The target is an acetyltransferase (GNAT) family protein from Hyphomicrobiales.

Target sequence: MNFAITEIEGEADDFAASLNAMLDAAALELDKPFIETPLHLRADAGDGALIGGLAACTMQGWLFVRYLVVAEGRRGSGLGRAMMLRAEEIARDRGLVGVYLDTFDFQAPRFYASMGYIECGRLPAAGGAPQRIWFAKTFQTSE

Starting antibody Fv, with the heavy and light chains each numbered sequentially: VH: DVQLQESGPGLVKPSQSLSLTCSVTGYSITSPNLWSWIRQFPGNKLEWMGYISENGNTLFNPSLKSRFSITRDTSKNQFFLKLNSVTTEDTATYYCTRENGDKLAIDFWGQGTSVTVSS VL: DIQLTQTTSSLSASLGDRVTISCRASQDVNKYLNWYQQKPDGTVKLLIYYSSNLQSGVPSRFTASGSGRDYSLAISNLEQEDIATYFCQQEVTSSATFGGGTKLEIK

This is the structural model for those sequences.
Amino acid sequence: MNFAITEIEGEADDFAASLNAMLDAAALELDKPFIETPLHLRADAGDGALIGGLAACTMQGWLFVRYLVVAEGRRGSGLGRAMMLRAEEIARDRGLVGVYLDTFDFQAPRFYASMGYIECGRLPAAGGAPQRIWFAKTFQTSE
Amino acid sequence: DVQLQESGPGLVKPSQSLSLTCSVTGYSITSPNLWSWIRQFPGNKLEWMGYISENGNTLFNPSLKSRFSITRDTSKNQFFLKLNSVTTEDTATYYCTRENGDKLAIDFWGQGTSVTVSS
Amino acid sequence: DIQLTQTTSSLSASLGDRVTISCRASQDVNKYLNWYQQKPDGTVKLLIYYSSNLQSGVPSRFTASGSGRDYSLAISNLEQEDIATYFCQQEVTSSATFGGGTKLEIK
Repeated sequence: MNFAITEIEGEADDFAASLNAMLDAAALELDKPFIETPLHLRADAGDGALIGGLAACTMQGWLFVRYLVVAEGRRGSGLGRAMMLRAEEIARDRGLVGVYLDTFDFQAPRFYASMGYIECGRLPAAGGAPQRIWFAKTFQTSE
Repeated sequence: DVQLQESGPGLVKPSQSLSLTCSVTGYSITSPNLWSWIRQFPGNKLEWMGYISENGNTLFNPSLKSRFSITRDTSKNQFFLKLNSVTTEDTATYYCTRENGDKLAIDFWGQGTSVTVSS
Repeated sequence: DIQLTQTTSSLSASLGDRVTISCRASQDVNKYLNWYQQKPDGTVKLLIYYSSNLQSGVPSRFTASGSGRDYSLAISNLEQEDIATYFCQQEVTSSATFGGGTKLEIK
């Protein structure tokens, strides 16, 4: 069987979307559809300025936190923790099994450890490249 | 107010195990934070040894390898250090600490307990 | 691991002086850099967190700044109670590391 492998130049948003659709269809055939419901939190100062935010979605029974940002002048104020706790509360109310995220080893990963998240994987150390770290927290099940 | 107090033997013989207790008052060790052991060698060098989190997860300094463990008793609001196979190089002042997760800083230190490893 | 270097191991100054203590990291610590004071009796207190934030109860004569790899602690109007050793410490990685300390004496 003959085939060719070529690199696509430039932005390939339509191509990536077509691959995602193919994977969605395959997941649906397995009765595991990728249904992603967003959960976004916004924190604003009294003057309406955006001072922080959290962007997440549901992912196969988990809440995946994609972004957590606290404005430079608001770090150490408890805002990051407050947004994570609110996201966890909403995830519990939606019946999700837990929360997961990834961050780099230079992005203060002890923040997540201090909130009871467990490192469940990381990239191996290689050539001085930063290591991406995956964290997860499961909600306790009663039965 | 949060207070941490170390207790345990001040003298340990080489090859034995060092065990220390940190008693915490004014704050539950099951509340969000990291609970750590830090030691200071003669000559003032500080070394973070490891932490135990609010739900019992641990991370240890790789330099201690498998010699070191942290456990806790939540009913007594205490956490513990165990360091096996000690040598004279383990002579230090040992501190237990609370790391504040919002500040990412150690905001409470115990008073420290001096431990000498000697025959 | 990240190494923190405090090149001045001891420092002597007079009451009322202003002193500056430096800390240099082996890589960018993105302002996750703290300062601690250790008194001669061995007690340790947090002074500064996140590069420049003053811990509650710490006198305002303590200030700090820095970014990237270079950080400093300044103490104005030195008082006798400032006799101590000062340590920097990073929180950017999973392991915490400390500088070697700078001992301050009042002459």

All structures and binding effects described here are computed, and none has been measured.

The first step is light S94T, and predicted binding is weaker. In the starting design, this CDR-L3 serine makes a backbone hydrogen bond to target R110, a helix residue. With threonine, the complex can no longer be modelled with confidence. Threonine keeps the hydroxyl but adds a methyl group close to the main chain, and that branch may disturb the loop shape the bond requires. Serine stays.

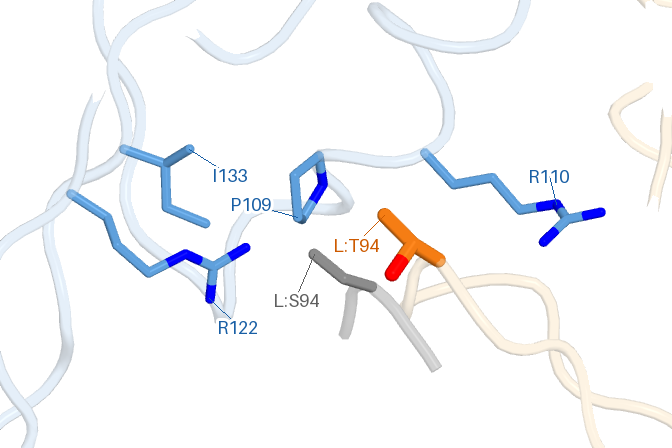
Light S94T near target P109, R110, R122 and I133, with the old side chain in gray, the new one in orange and the target's residues in blue. Only one of the repeated predictions is pictured each time, with dashes for its possible hydrogen bonds; a bond that most other predictions lack is treated as absent in the text.

With heavy G101D, the design is expected to be a much weaker binder. The CDR-H3 glycine only grazes target F111 and S114, and the aspartate variant has no reliable placement on the target. Glycine can sit close to a helix and adopt backbone angles that other residues resist, so a side chain here probably costs space or loop geometry. The edit is dropped.

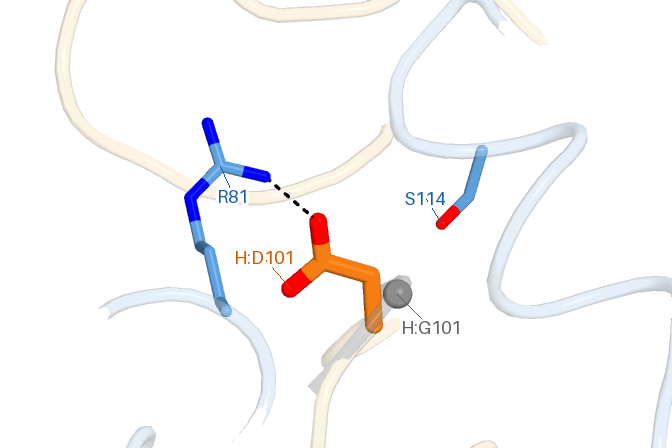
Heavy G101D beside target R81 and S114.

Light V92S outperforms the starting design in silico. The CDR-L3 valine rests against target F106 and shares a main-chain hydrogen bond with target A108. Serine keeps that bond and replaces the packing with a hydrogen bond to the backbone of F106. Elsewhere, heavy D102 gains a bond to the backbone of target G78. The target loop around F106 offers accessible peptide groups, which appear to suit a small hydroxyl better than a branched hydrocarbon. This becomes the best design so far.

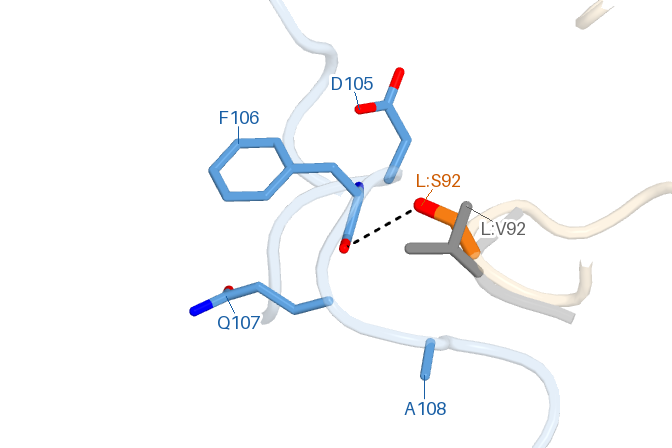
Light V92S beside target D105, F106, Q107 and A108.

The next step, heavy L34P, leaves predicted binding greatly reduced. The CDR-H1 leucine lies across target R110, A113 and S114, along one face of a helix. Proline has less reach, lacks an amide hydrogen and constrains the backbone. Any of these could explain why no dependable complex emerges, and leucine is retained.

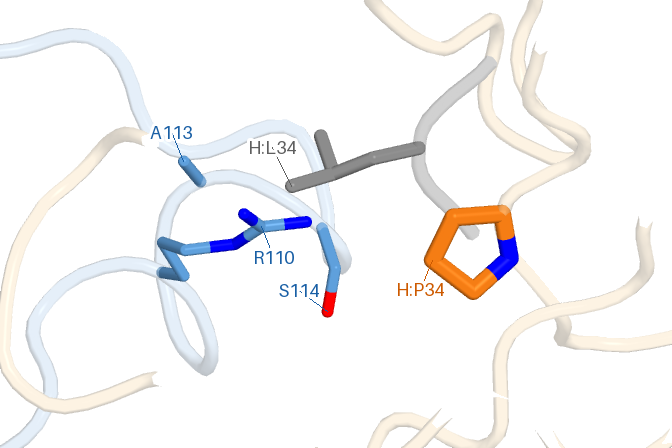
Heavy L34P with target R110, A113 and S114.

Heavy L34P + light Y32L + light S94R also underperforms by a wide margin in silico. Besides replacing the heavy leucine, it removes a CDR-L1 tyrosine that packs against target R75 and A108, and it alters the residue whose backbone bonds to target R110. The binding arrangement is too uncertain for new contacts to be read. L34P alone is enough for a large loss, so little can be learned about the light edits. None is kept.

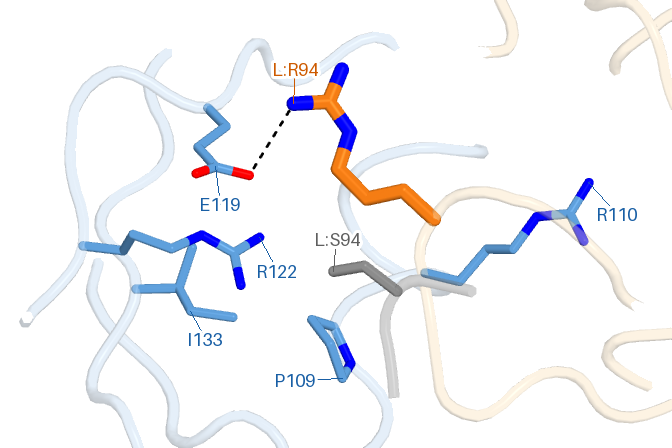
Light S94R, one of the combined edits, with target P109, R110, E119, R122 and I133.

When light S94R is made by itself, predicted binding is weaker than for the best design so far. Arginine preserves the backbone bond to target R110 and forms a salt bridge with target E119. It also lies against target R122, bringing like charges together, while heavy L34 loses its packing on R110. The repulsion and the lost packing plausibly outweigh the new ion pair, a reminder that a salt bridge has to be judged along with its neighbours. Serine again stays.

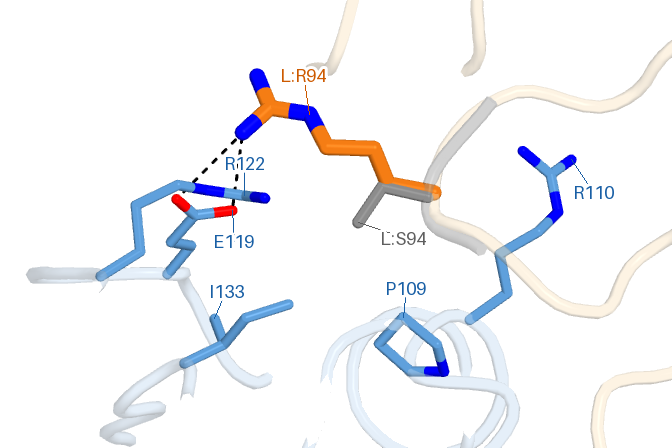
Light S94R among target P109, R110, E119, R122 and I133.

Heavy K103D + L104E is expected to be a far weaker binder. In CDR-H3, the lysine touches target G76 and the leucine nestles against target A108, R110 and F111. With both made acidic, the model finds no convincing way to seat the antibody. Although arginines are nearby, a carboxylate at 104 would face a largely nonpolar patch, which is a likely cost. The charge reversal at 103 may matter too, and both edits are discarded.

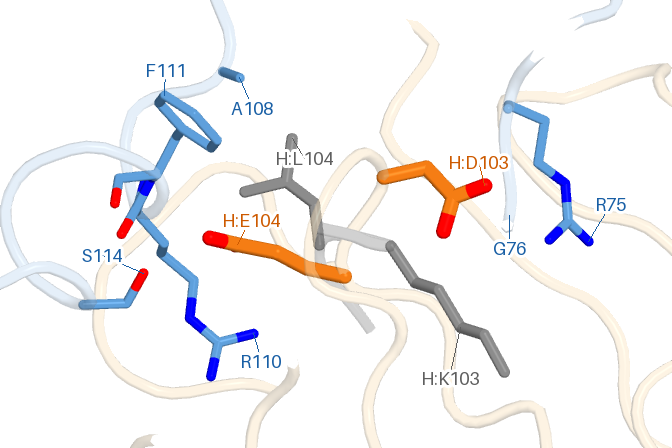
Heavy K103D + L104E near target R75, G76, A108, R110, F111 and S114.

Predicted binding is improved by heavy P32F. The CDR-H1 proline makes only glancing contact with target R81 and S114, whereas phenylalanine packs against both and reaches target M115. The ring seems to fill unused space on this helical surface, where arginine and methionine both make good partners for an aromatic group. The gain comes even though heavy D102 loses hydrogen bonds to the backbone of target G78 and R81, and light Y50 stops packing on target E72. F32 is carried forward.

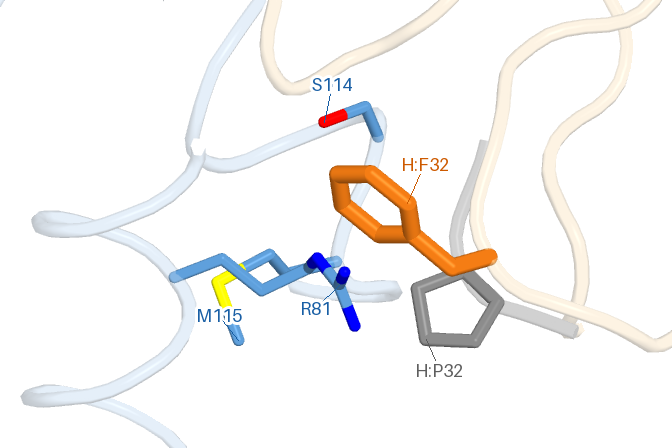
Heavy P32F with target R81, S114 and M115.

For heavy N33H + E54M, predicted binding is stronger again. Histidine keeps the main-chain hydrogen bond that asparagine makes with target S114. In CDR-H2, glutamate packs on target G116, and methionine extends that contact to target M115. Heavy F32 meanwhile exchanges its contacts with S114 and M115 for one with target L85, and light Y50 returns to target E72. A flexible nonpolar chain may suit the end of this helix better than a carboxylate, though the step does not separate the two edits. Both join the best design so far.

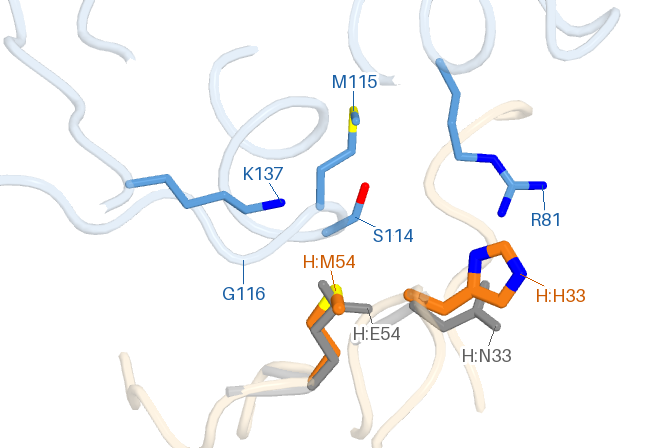
Heavy N33H + E54M near target R81, S114, M115, G116 and K137.

Light S95L leaves predicted binding essentially unchanged. Serine and leucine alike only brush target R110, so this CDR-L3 position apparently offers the larger side chain little to pack against. The edit is not adopted at this step.

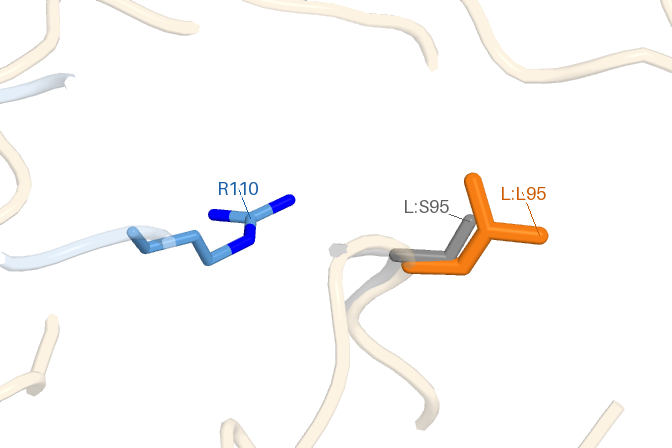
Light S95L beside target R110.

The combination heavy S53T + heavy E99D + light S95L outperforms the best design so far in silico. Threonine, like serine, is only marginally in contact with target A113, and light L95 has no persistent target contact. Aspartate at the base of CDR-H3 keeps the salt bridge to target R110 with a shorter side chain. Nearby, light E91 now packs on R110 and heavy L104 on target A108. The shorter acid may let the site close more snugly around the arginine. The neutral result for S95L alone points toward the heavy edits, but neither is isolated. All three are carried forward.

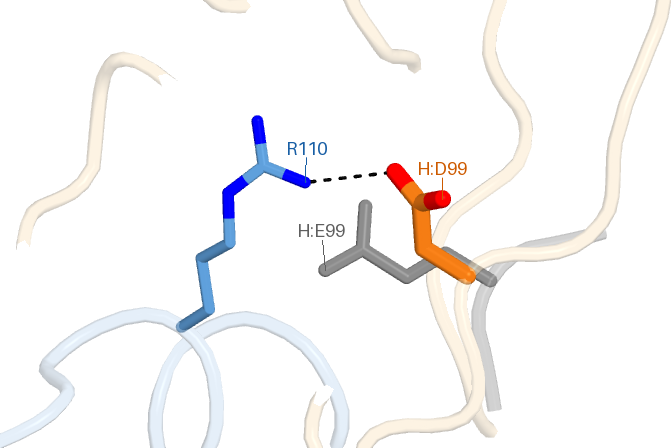
Heavy E99D, one of the combined edits, with target R110.

With heavy G101W, predicted binding is much weaker. Where glycine scarcely meets the target, tryptophan packs against target G78, R81, F111 and S114, and heavy F32 regains target M115. However, heavy D102 shifts toward target G76 and S77, giving up its packing on G78 and its salt bridge with R81, and heavy L104 leaves target A108. The added contacts seem to come at the expense of the fit of the whole loop. Together with G101D, this suggests that the position has little room for a side chain. Glycine remains.

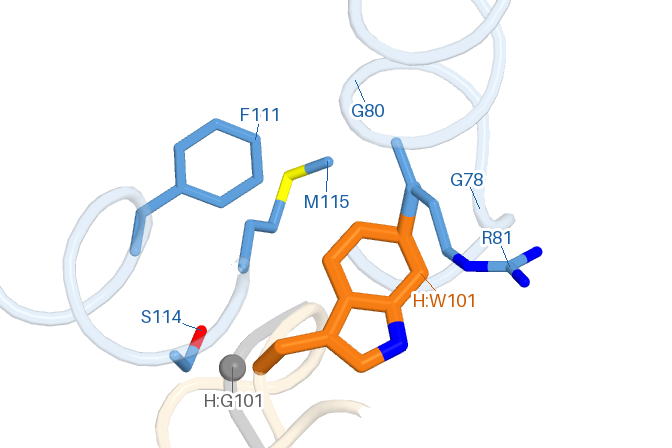
Heavy G101W among target G78, G80, R81, F111, S114 and M115.

Heavy H33S + Y51F + N55Y gives a design that is expected to be a weaker binder. Serine preserves the main-chain bond to target S114, and phenylalanine keeps the tyrosine's packing on target R110 while adding target A113. The clearest loss is at 55 in CDR-H2, where asparagine hydrogen-bonds to the backbone of target G116 and tyrosine merely rests against that residue. The missing bond is a reasonable suspect, although the other edits may share the cost. The set is rejected.

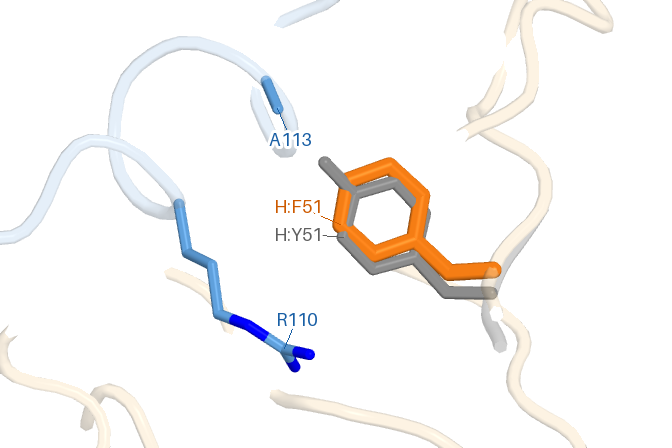
Heavy Y51F, one of the combined edits, with target R110 and A113.

Predicted binding is sharply reduced by heavy H33Y + T53Y. Y33 keeps the main-chain bond to target S114 and adds a hydrogen bond to target R81. Y53 packs on target A113 and on I118 in a neighbouring strand, where threonine has hardly any contact. Yet heavy N55, though unedited, loses its bond to the backbone of target G116. The added bulk may push CDR-H2 out of position, but the contacts alone do not account for so large a drop. Neither edit is kept.

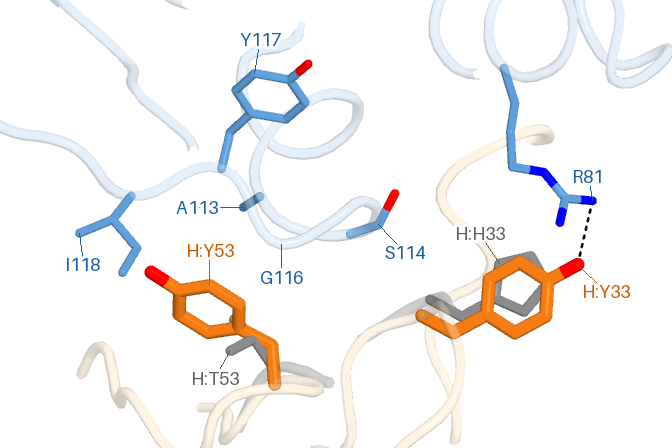
Heavy H33Y + T53Y near target R81, A113, S114, G116, Y117 and I118.

Heavy L104S + light Y50H underperforms in silico. Serine gives up the leucine's packing on target A108, R110 and F111, and only skims target R75 and A108. In CDR-L2, the tyrosine packs on and hydrogen-bonds to both target E72 and R75, while the shorter histidine retains only the packing on R75. Light Y32 picks up contact with R75, apparently too little to compensate. Either edit could explain the loss, and both are set aside.

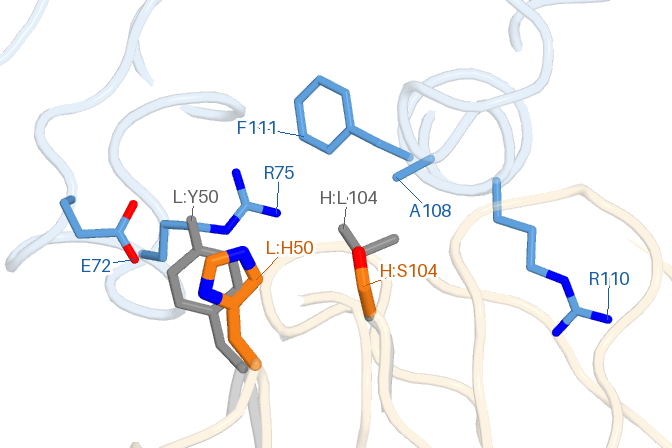
Heavy L104S + light Y50H with target E72, R75, A108, R110 and F111.

For light Y50K + N53W + A96E, predicted binding is weaker. Lysine packs on target R75 but makes none of the tyrosine's hydrogen bonds and no salt bridge to target E72. Tryptophan trades the asparagine's bond to the backbone of R75 for contact with target G73. Glutamate at 96 packs on target R110, which alanine hardly reaches, and forms a salt bridge with it, while light E91 loses its packing there. Another acid may add little to an arginine already paired with heavy D99 and light E91, and the lost CDR-L2 bonds probably cost more. These edits are not carried forward.

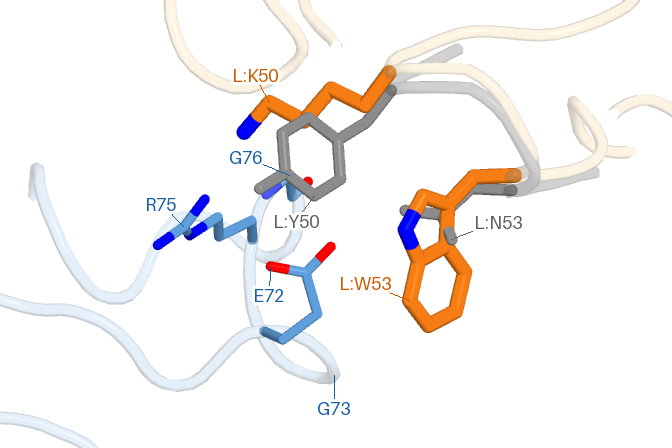
Light Y50K + N53W, part of the combined edits, beside target E72, G73, R75 and G76.

The best design overall carries heavy P32F + N33H + S53T + E54M + E99D and light V92S + S95L. It is expected to be a much stronger binder than the starting design, and its interface is modelled with confidence.

Final sequence: VH: DVQLQESGPGLVKPSQSLSLTCSVTGYSITSFHLWSWIRQFPGNKLEWMGYITMNGNTLFNPSLKSRFSITRDTSKNQFFLKLNSVTTEDTATYYCTRDNGDKLAIDFWGQGTSVTVSS VL: DIQLTQTTSSLSASLGDRVTISCRASQDVNKYLNWYQQKPDGTVKLLIYYSSNLQSGVPSRFTASGSGRDYSLAISNLEQEDIATYFCQQESTSLATFGGGTKLEIK

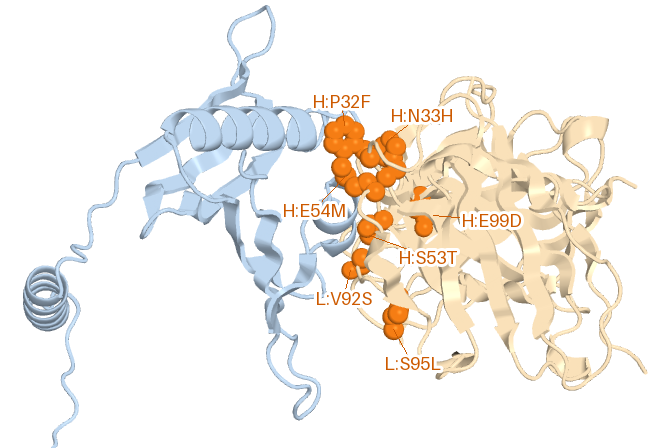
The whole final complex, with the target in pale blue, the binder in pale orange and the side chains that differ from the start as orange spheres.

The predictions favor a binder built around target R110 and its helix. Acids at heavy 99 and light 91 pair with the arginine, the backbone of light S94 hydrogen-bonds to it, and heavy W48 and Y51 pack against it. Leucines at heavy 34 and 104 cover the adjoining surface from target A108 to S114. Toward target R81, L85 and M115, the models favor nonpolar contact from an aromatic ring at heavy 32 and, less certainly, methionine at heavy 54, with heavy D102 supplying a counter-charge to R81.

The target's loops appear to want polar groups of the right length: light S92 for the backbone of target F106, heavy N55 for that of G116, and light N53 for that of R75. Light Y50 bridges target E72 and R75, and light K31 pairs with E72. The predictions argue against replacing glycine at heavy 101, proline at heavy 34, and threonine or arginine at light 94. On the evidence of combined edits, they also disfavor acidic or small polar residues at heavy 104, and bulky rings that gain contact while displacing hydrogen bonds to the target's backbone.